# Antibody Fv variants against a bacterial DUF4242 domain-containing protein

Target, a bacterial DUF4242 domain-containing protein: MKKHFICTHTYMSDEIKDKFFEDTKNLTDKELFDGMKTEKAELLQHWMGTEDFFYCHWYAEDEDAIFSALEQMGMNDVMVTLPTETQRYVSYDTLTGQPMVNPADLTK

Starting Fv, with heavy chain (HC) and light chain (LC) each numbered sequentially: VH: QVQLQESGPGLVKPSQTLSLTCSFSGFSLATDLFLNGWIRQPSGKGLEWLAKISLGDRKEYNPSLKSRLTISKDTSKNQVSLKITSVTAADTAVYFCARQGIPGPALDSWGQGTLVTVSS VL: DIQMTQSTSSLSASVGDRVTITCRASQSITGFLNWYQQKPGKAVKLLIYWASNLQSGVPSRFSGSGSGTDYTLTISSLQQEDFATYFCQQVWSAPPTFGQGTKLEIK

All structures and binding changes described here are computed predictions, and none has been checked by experiment.

## Trial 1

HC G56→S in CDR-H2 and LC N53→I in CDR-L2 are together predicted to diminish binding. HC G56 forms a backbone hydrogen bond to target D77, while LC N53 only grazes target E31. The variant cannot be placed reliably on the target, so the cause is unresolved. The starting Fv remains the working design.

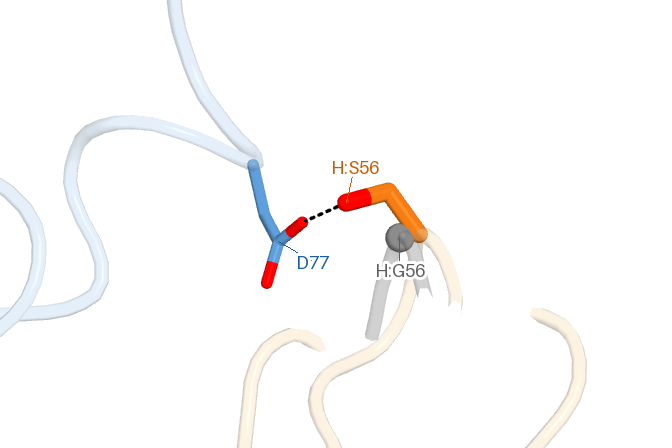
HC G56→S near target D77, with the old side chain gray, the new one orange and target residues blue. These views use one predicted model apiece and draw its polar contacts as dashes; the text goes by what most predictions agree on, which may be fewer bonds.

## Trial 2

With LC F32→D in CDR-L1 and LC W50→S in CDR-L2, the modelled interface improves greatly. The phenylalanine lies against target D34 and K37, whereas the aspartate forms a salt bridge with K37. The tryptophan covers target E31, D34 and G35, of which serine retains D34. Nearby, LC N53 gains a hydrogen bond to target D34, and LC T30 a backbone hydrogen bond to target K37. HC P103 trades target L27 for F20.

This charged surface probably suits small polar groups better than aromatic rings, although neither substitution is tested alone. Both enter the working design.

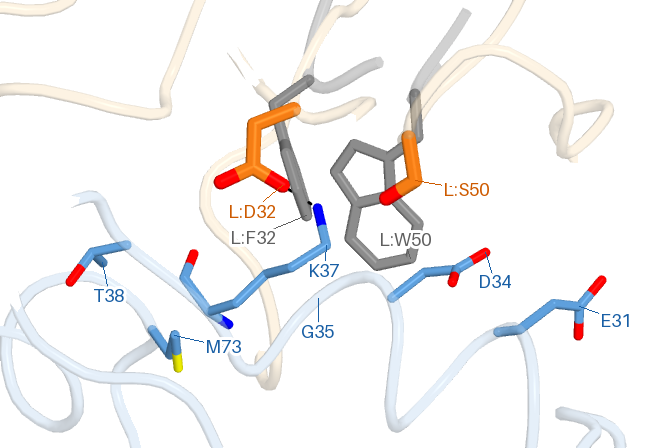
LC W50→S and F32→D with target E31, D34, G35 and K37.

## Trial 3

HC G101→K in CDR-H3 is computed to be unfavorable. The glycine makes marginal contact with target M73, and the lysine rests against target D23 without forming a salt bridge. These contacts do not explain the decline. The working design is unchanged.

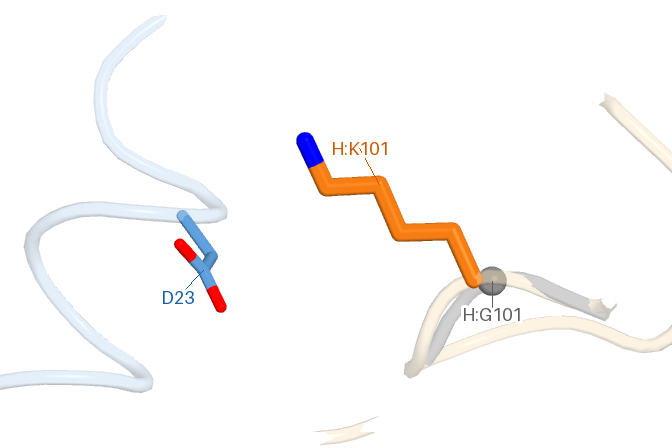
HC G101→K beside target D23.

## Trial 4

The variant carrying HC R58→Y in CDR-H2 and LC V91→L in CDR-L3 is expected to be a much weaker binder and is set aside. HC R58 forms salt bridges with target E71 and D77, and LC V91 makes a backbone hydrogen bond to target Q72. Tyrosine cannot supply arginine's charge, a plausible cause, but the substitutions are not separated and the new binding geometry is uncertain.

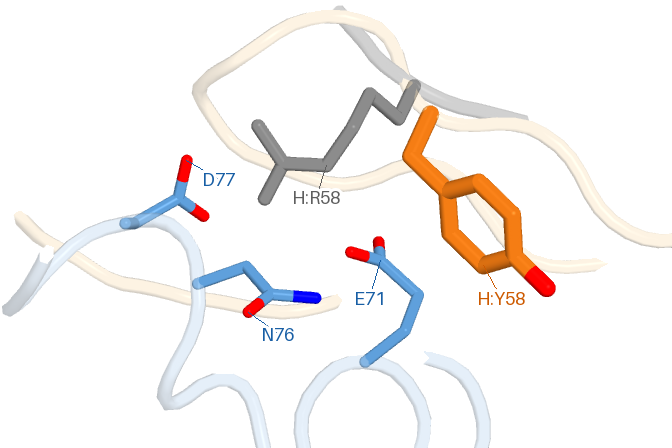
HC R58→Y, overlaid on the working design's pose, with target E71, N76 and D77.

## Trial 5

Combining HC L55→N in CDR-H2 with LC S50→T is predicted to diminish binding. HC N55 preserves leucine's packing and backbone hydrogen bond with target D77, and LC T50 still meets target D34. The unchanged contacts offer no explanation, and neither substitution is kept.

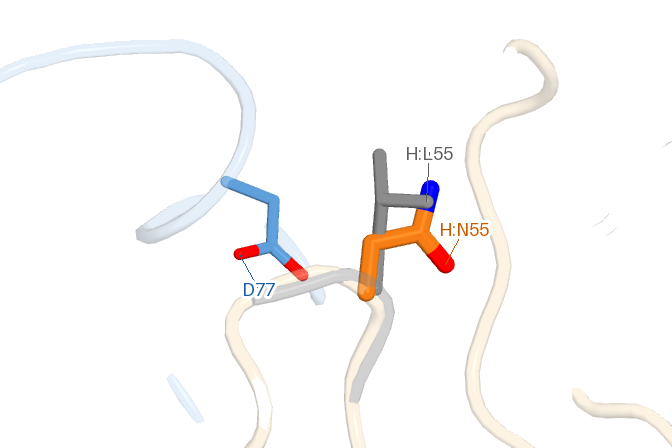
HC L55→N next to target D77.

## Trial 6

HC L35→K in CDR-H1 is computed to be strongly unfavorable. The leucine sits against target G74, and the lysine variant yields no dependable model of the complex. A charged group is probably costly to shield from water against a glycine, which offers no countercharge. Leucine stays.

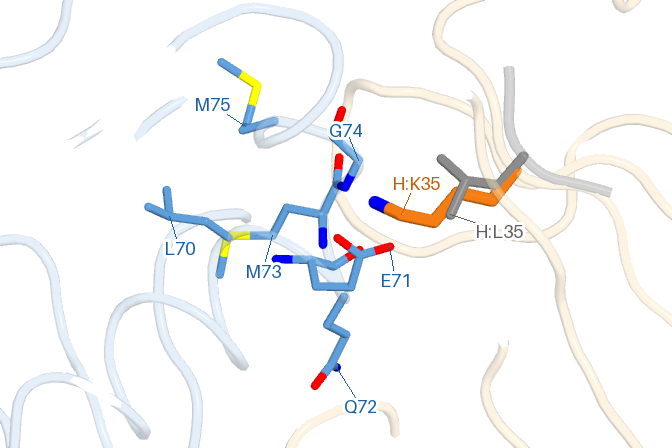
HC L35→K, superimposed on the working design's pose, with target L70 through M75.

## Trial 7

LC N53→K is predicted to diminish binding sharply. In the working design, the asparagine contacts target E31 and hydrogen-bonds to target D34. Lysine might seem suited to these acidic residues, yet the variant has no well-defined placement. Its longer side chain may be unable to reproduce the hydrogen bond, and it is not adopted.

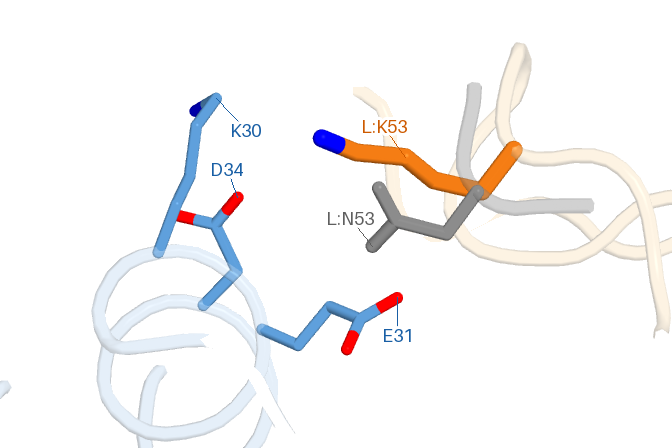
LC N53→K among target K30, E31 and D34.

## Trial 8

With HC P103→S in CDR-H3, the Fv is expected to be a far weaker binder. The proline nestles among target F20, L32, M36 and M75, a hydrophobic cluster. Serine's contacts cannot be assigned with confidence, but it presumably sacrifices both nonpolar surface and the ring's restraint on the loop. The working design retains proline.

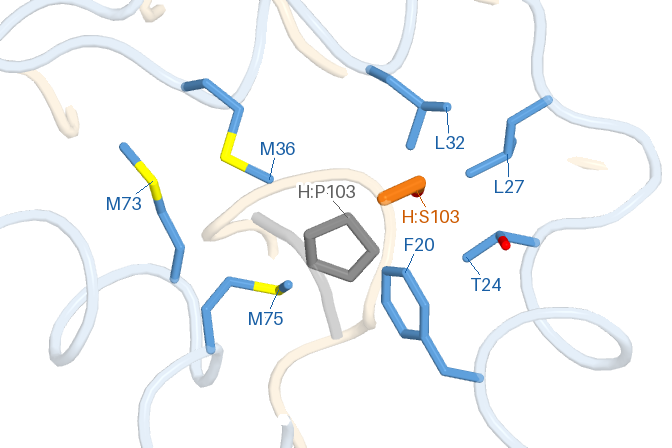
HC P103→S, overlaid on the working design's pose, with target residues including F20, L32, M36 and M75.

## Trial 9

On substituting LC N53→T, the modelled interface deteriorates markedly. Threonine maintains contact with target E31 but lacks the hydrogen bond to target D34. LC S50 also loses D34, while HC P103 regains target L27. Together with trial 7, this suggests that asparagine's reach and amide group matter more than polarity alone. Asparagine stays.

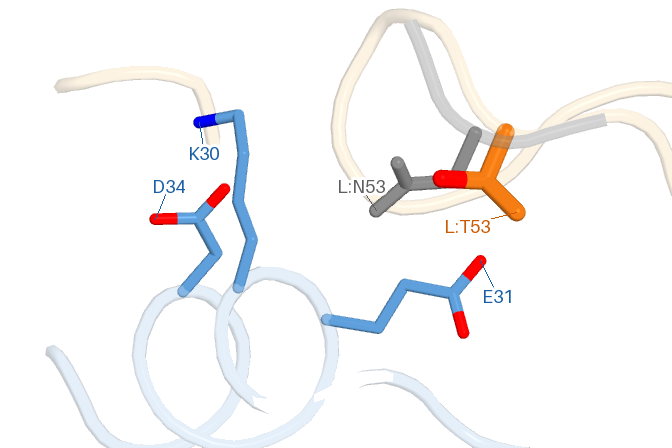
LC N53→T with target K30, E31 and D34.

## Trial 10

The pairing of HC R58→K with LC G31→E in CDR-L1 is computed to be unfavorable and is dropped. HC K58 still touches target E71 but loses the salt bridges to E71 and D77 and the packing against N76. LC E31, like the glycine it replaces, only skims target K37. HC S54 gains a hydrogen bond to target D77, and LC D32 adds packing against target K37. Positive charge alone seems insufficient to replace arginine's broad guanidinium group, though the LC substitution may contribute.

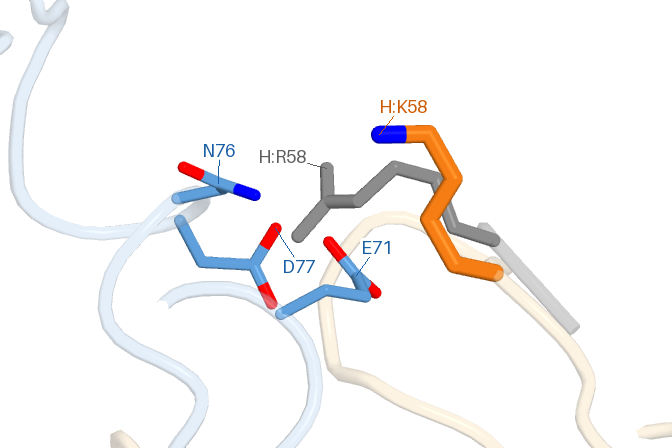
HC R58→K facing target E71, N76 and D77.

## Trial 11

HC G104→M in CDR-H3 and LC T30→E in CDR-L1 are jointly predicted to boost binding. The glycine's main-chain hydrogen bond with target M73 gives way to methionine packing against target E31, L32 and G35. LC E30 keeps the backbone hydrogen bond to target K37, against which LC D32 now also packs. Added burial and extra negative charge near the lysine could each help, but their shares are unknown. Both substitutions join the working design.

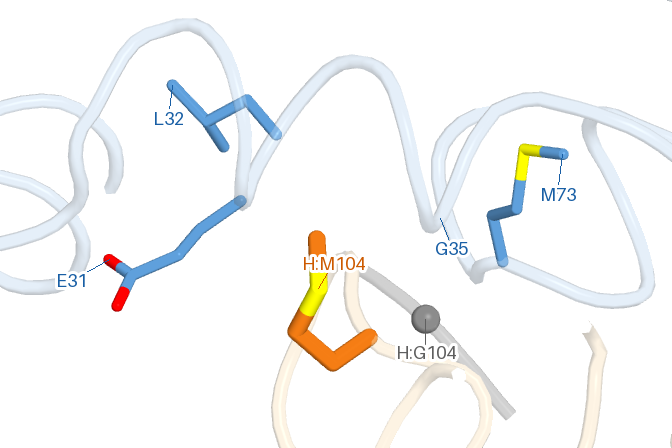
HC G104→M with target E31, L32, G35 and M73.

## Trial 12

When HC R58→Y accompanies LC S50→T, the modelled interface deteriorates severely. The tyrosine touches target E71 but forms no salt bridge with E71 or D77, while the threonine holds the contact with target D34. Elsewhere, LC D32 loses its salt bridge to target K37, and LC V91 its hydrogen bond to target Q72. New hydrogen bonds from HC K52 and S54 apparently do not compensate. The result fits a preference for arginine at HC position 58 without isolating it, and the working design stands.

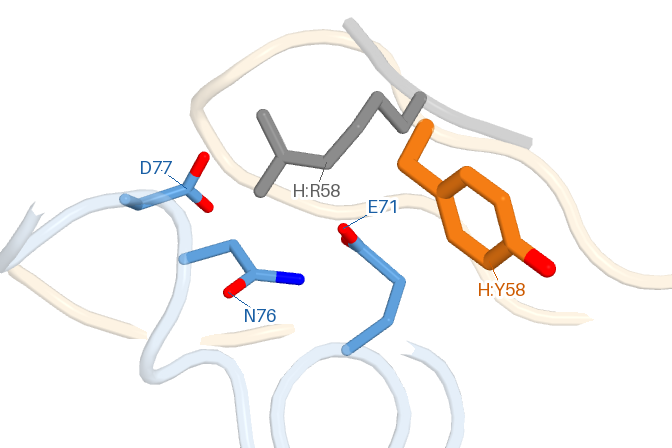
HC R58→Y beside target E71, N76 and D77.

## Trial 13

HC S54→N in CDR-H2 with LC D32→Y gives what is expected to be a much weaker binder. HC S54 lies at the fringe of target E71 and D77, whereas LC D32 pairs with the charge of target K37. Replacing that acid with an aromatic ring is a likely cost, but the variant's placement is unreliable and either substitution could be responsible. Neither is carried forward.

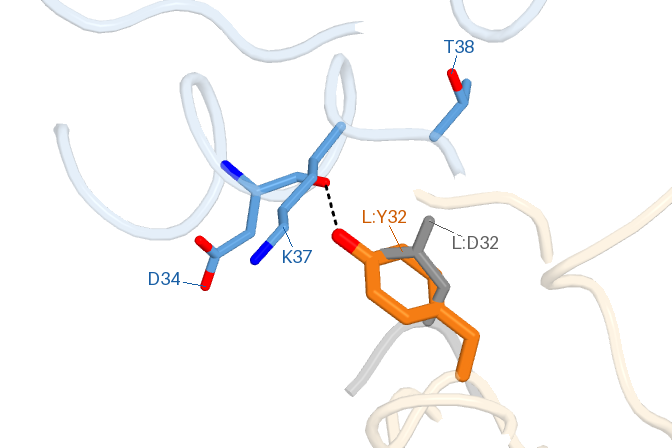
LC D32→Y near target D34, K37 and T38.

## Trial 14

Together, HC Q100→N in CDR-H3 and LC V91→L are computed to be unfavorable. The glutamine hydrogen-bonds to the backbone of target Q72, while asparagine, one methylene shorter, makes no persistent contact and probably falls short. LC L91 preserves its backbone hydrogen bond to target Q72, but the salt bridge between LC D32 and target K37 disappears. Both substitutions are discarded.

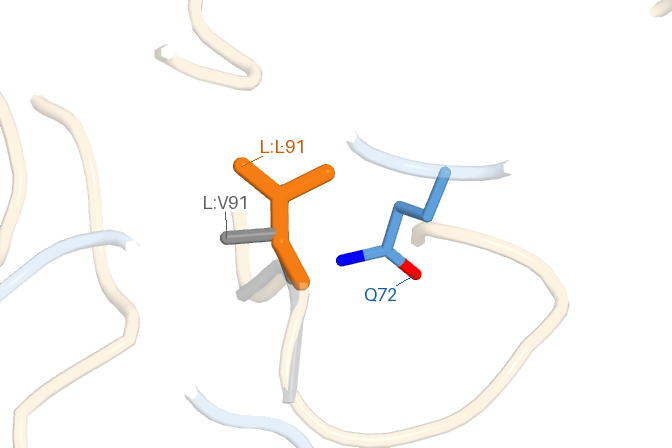
LC V91→L next to target Q72.

## Trial 15

HC G101→K, applied to the current working design, is predicted to boost binding and is retained. The glycine has no lasting target contact, whereas the lysine lies against target D23 and hydrogen-bonds to its backbone. HC K52 gains a hydrogen bond to the backbone of target Q72, and HC P103 and P105 reach target T24 and G35, respectively. Some packing against target L32, N76 and V78 is lost.

The same substitution is computed to be unfavorable in trial 3. The backgrounds differ only at HC position 104 and LC position 30, and the methionine, being in the same loop, may help position the lysine.

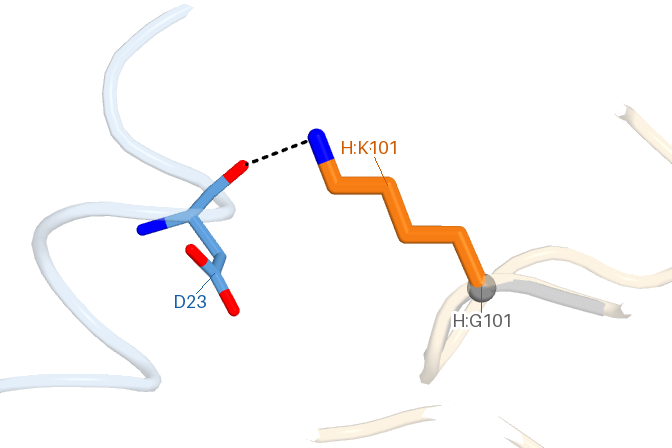
HC G101→K with target D23.

## Trial 16

HC K52→N in CDR-H2 combined with HC I102→Y in CDR-H3 is predicted to diminish binding greatly. The asparagine loses the hydrogen bond to target Q72. Isoleucine contacts target F20 and G74, while tyrosine spreads across target F20, D23, M75 and V78. Although HC R58 and M104 gain contacts, HC K101 loses target D23 and HC P103 loses target F20. The larger ring may crowd its neighbors, but its effect cannot be separated from that of HC K52→N. The working design is unchanged.

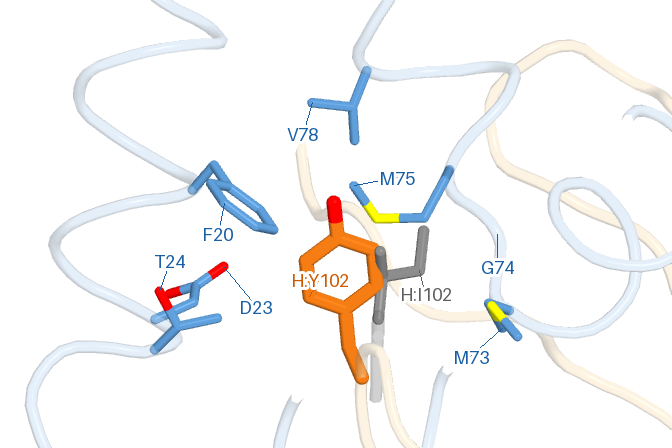
HC I102→Y among target residues including F20, D23, G74, M75 and V78.

## Final design

The best design overall is: VH: QVQLQESGPGLVKPSQTLSLTCSFSGFSLATDLFLNGWIRQPSGKGLEWLAKISLGDRKEYNPSLKSRLTISKDTSKNQVSLKITSVTAADTAVYFCARQKIPMPALDSWGQGTLVTVSS VL: DIQMTQSTSSLSASVGDRVTITCRASQSIEGDLNWYQQKPGKAVKLLIYSASNLQSGVPSRFSGSGSGTDYTLTISSLQQEDFATYFCQQVWSAPPTFGQGTKLEIK

It carries HC G101→K and G104→M with LC T30→E, F32→D and W50→S, and is expected to be a much stronger binder than the starting Fv. In its model, HC M104 rests against target L27.

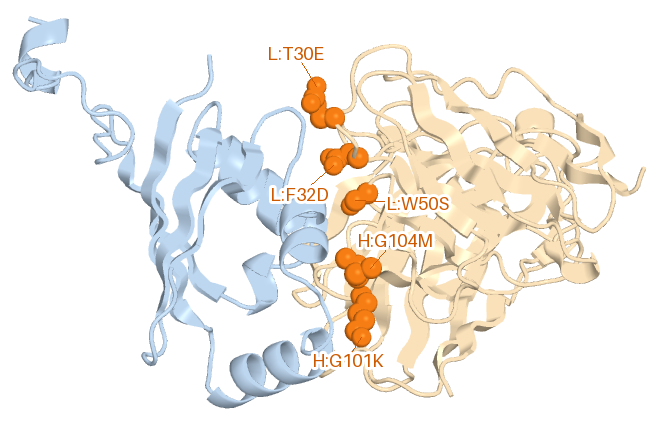
The final complex, with the target pale blue, the binder pale orange and side chains that differ from the start as orange spheres.

## What the predictions favor

Against the target's nonpolar surface, the predictions favor hydrophobic side chains of moderate size. HC P103 meets target F20, L27, M36 and M75, and HC L35 covers target G74, with HC I102 and M104 alongside. Around this patch, they favor side chains long enough to reach specific partners: HC R58 for target E71 and D77, and HC Q100 and K52 for the backbone of target Q72, although this evidence comes from paired substitutions. HC K101 at target D23 is favored only in the background containing HC M104 and LC E30.

On the light chain, the preferred residues are acidic near target K37, as with LC D32 and E30, and compact and polar near target D34, as with LC S50 and especially N53.

The clearest substitutions to avoid are HC L35→K, HC P103→S, LC N53→K and LC N53→T. Paired trials also argue against replacing HC R58 and against aromatic rings at LC positions 32 and 50 or HC position 102.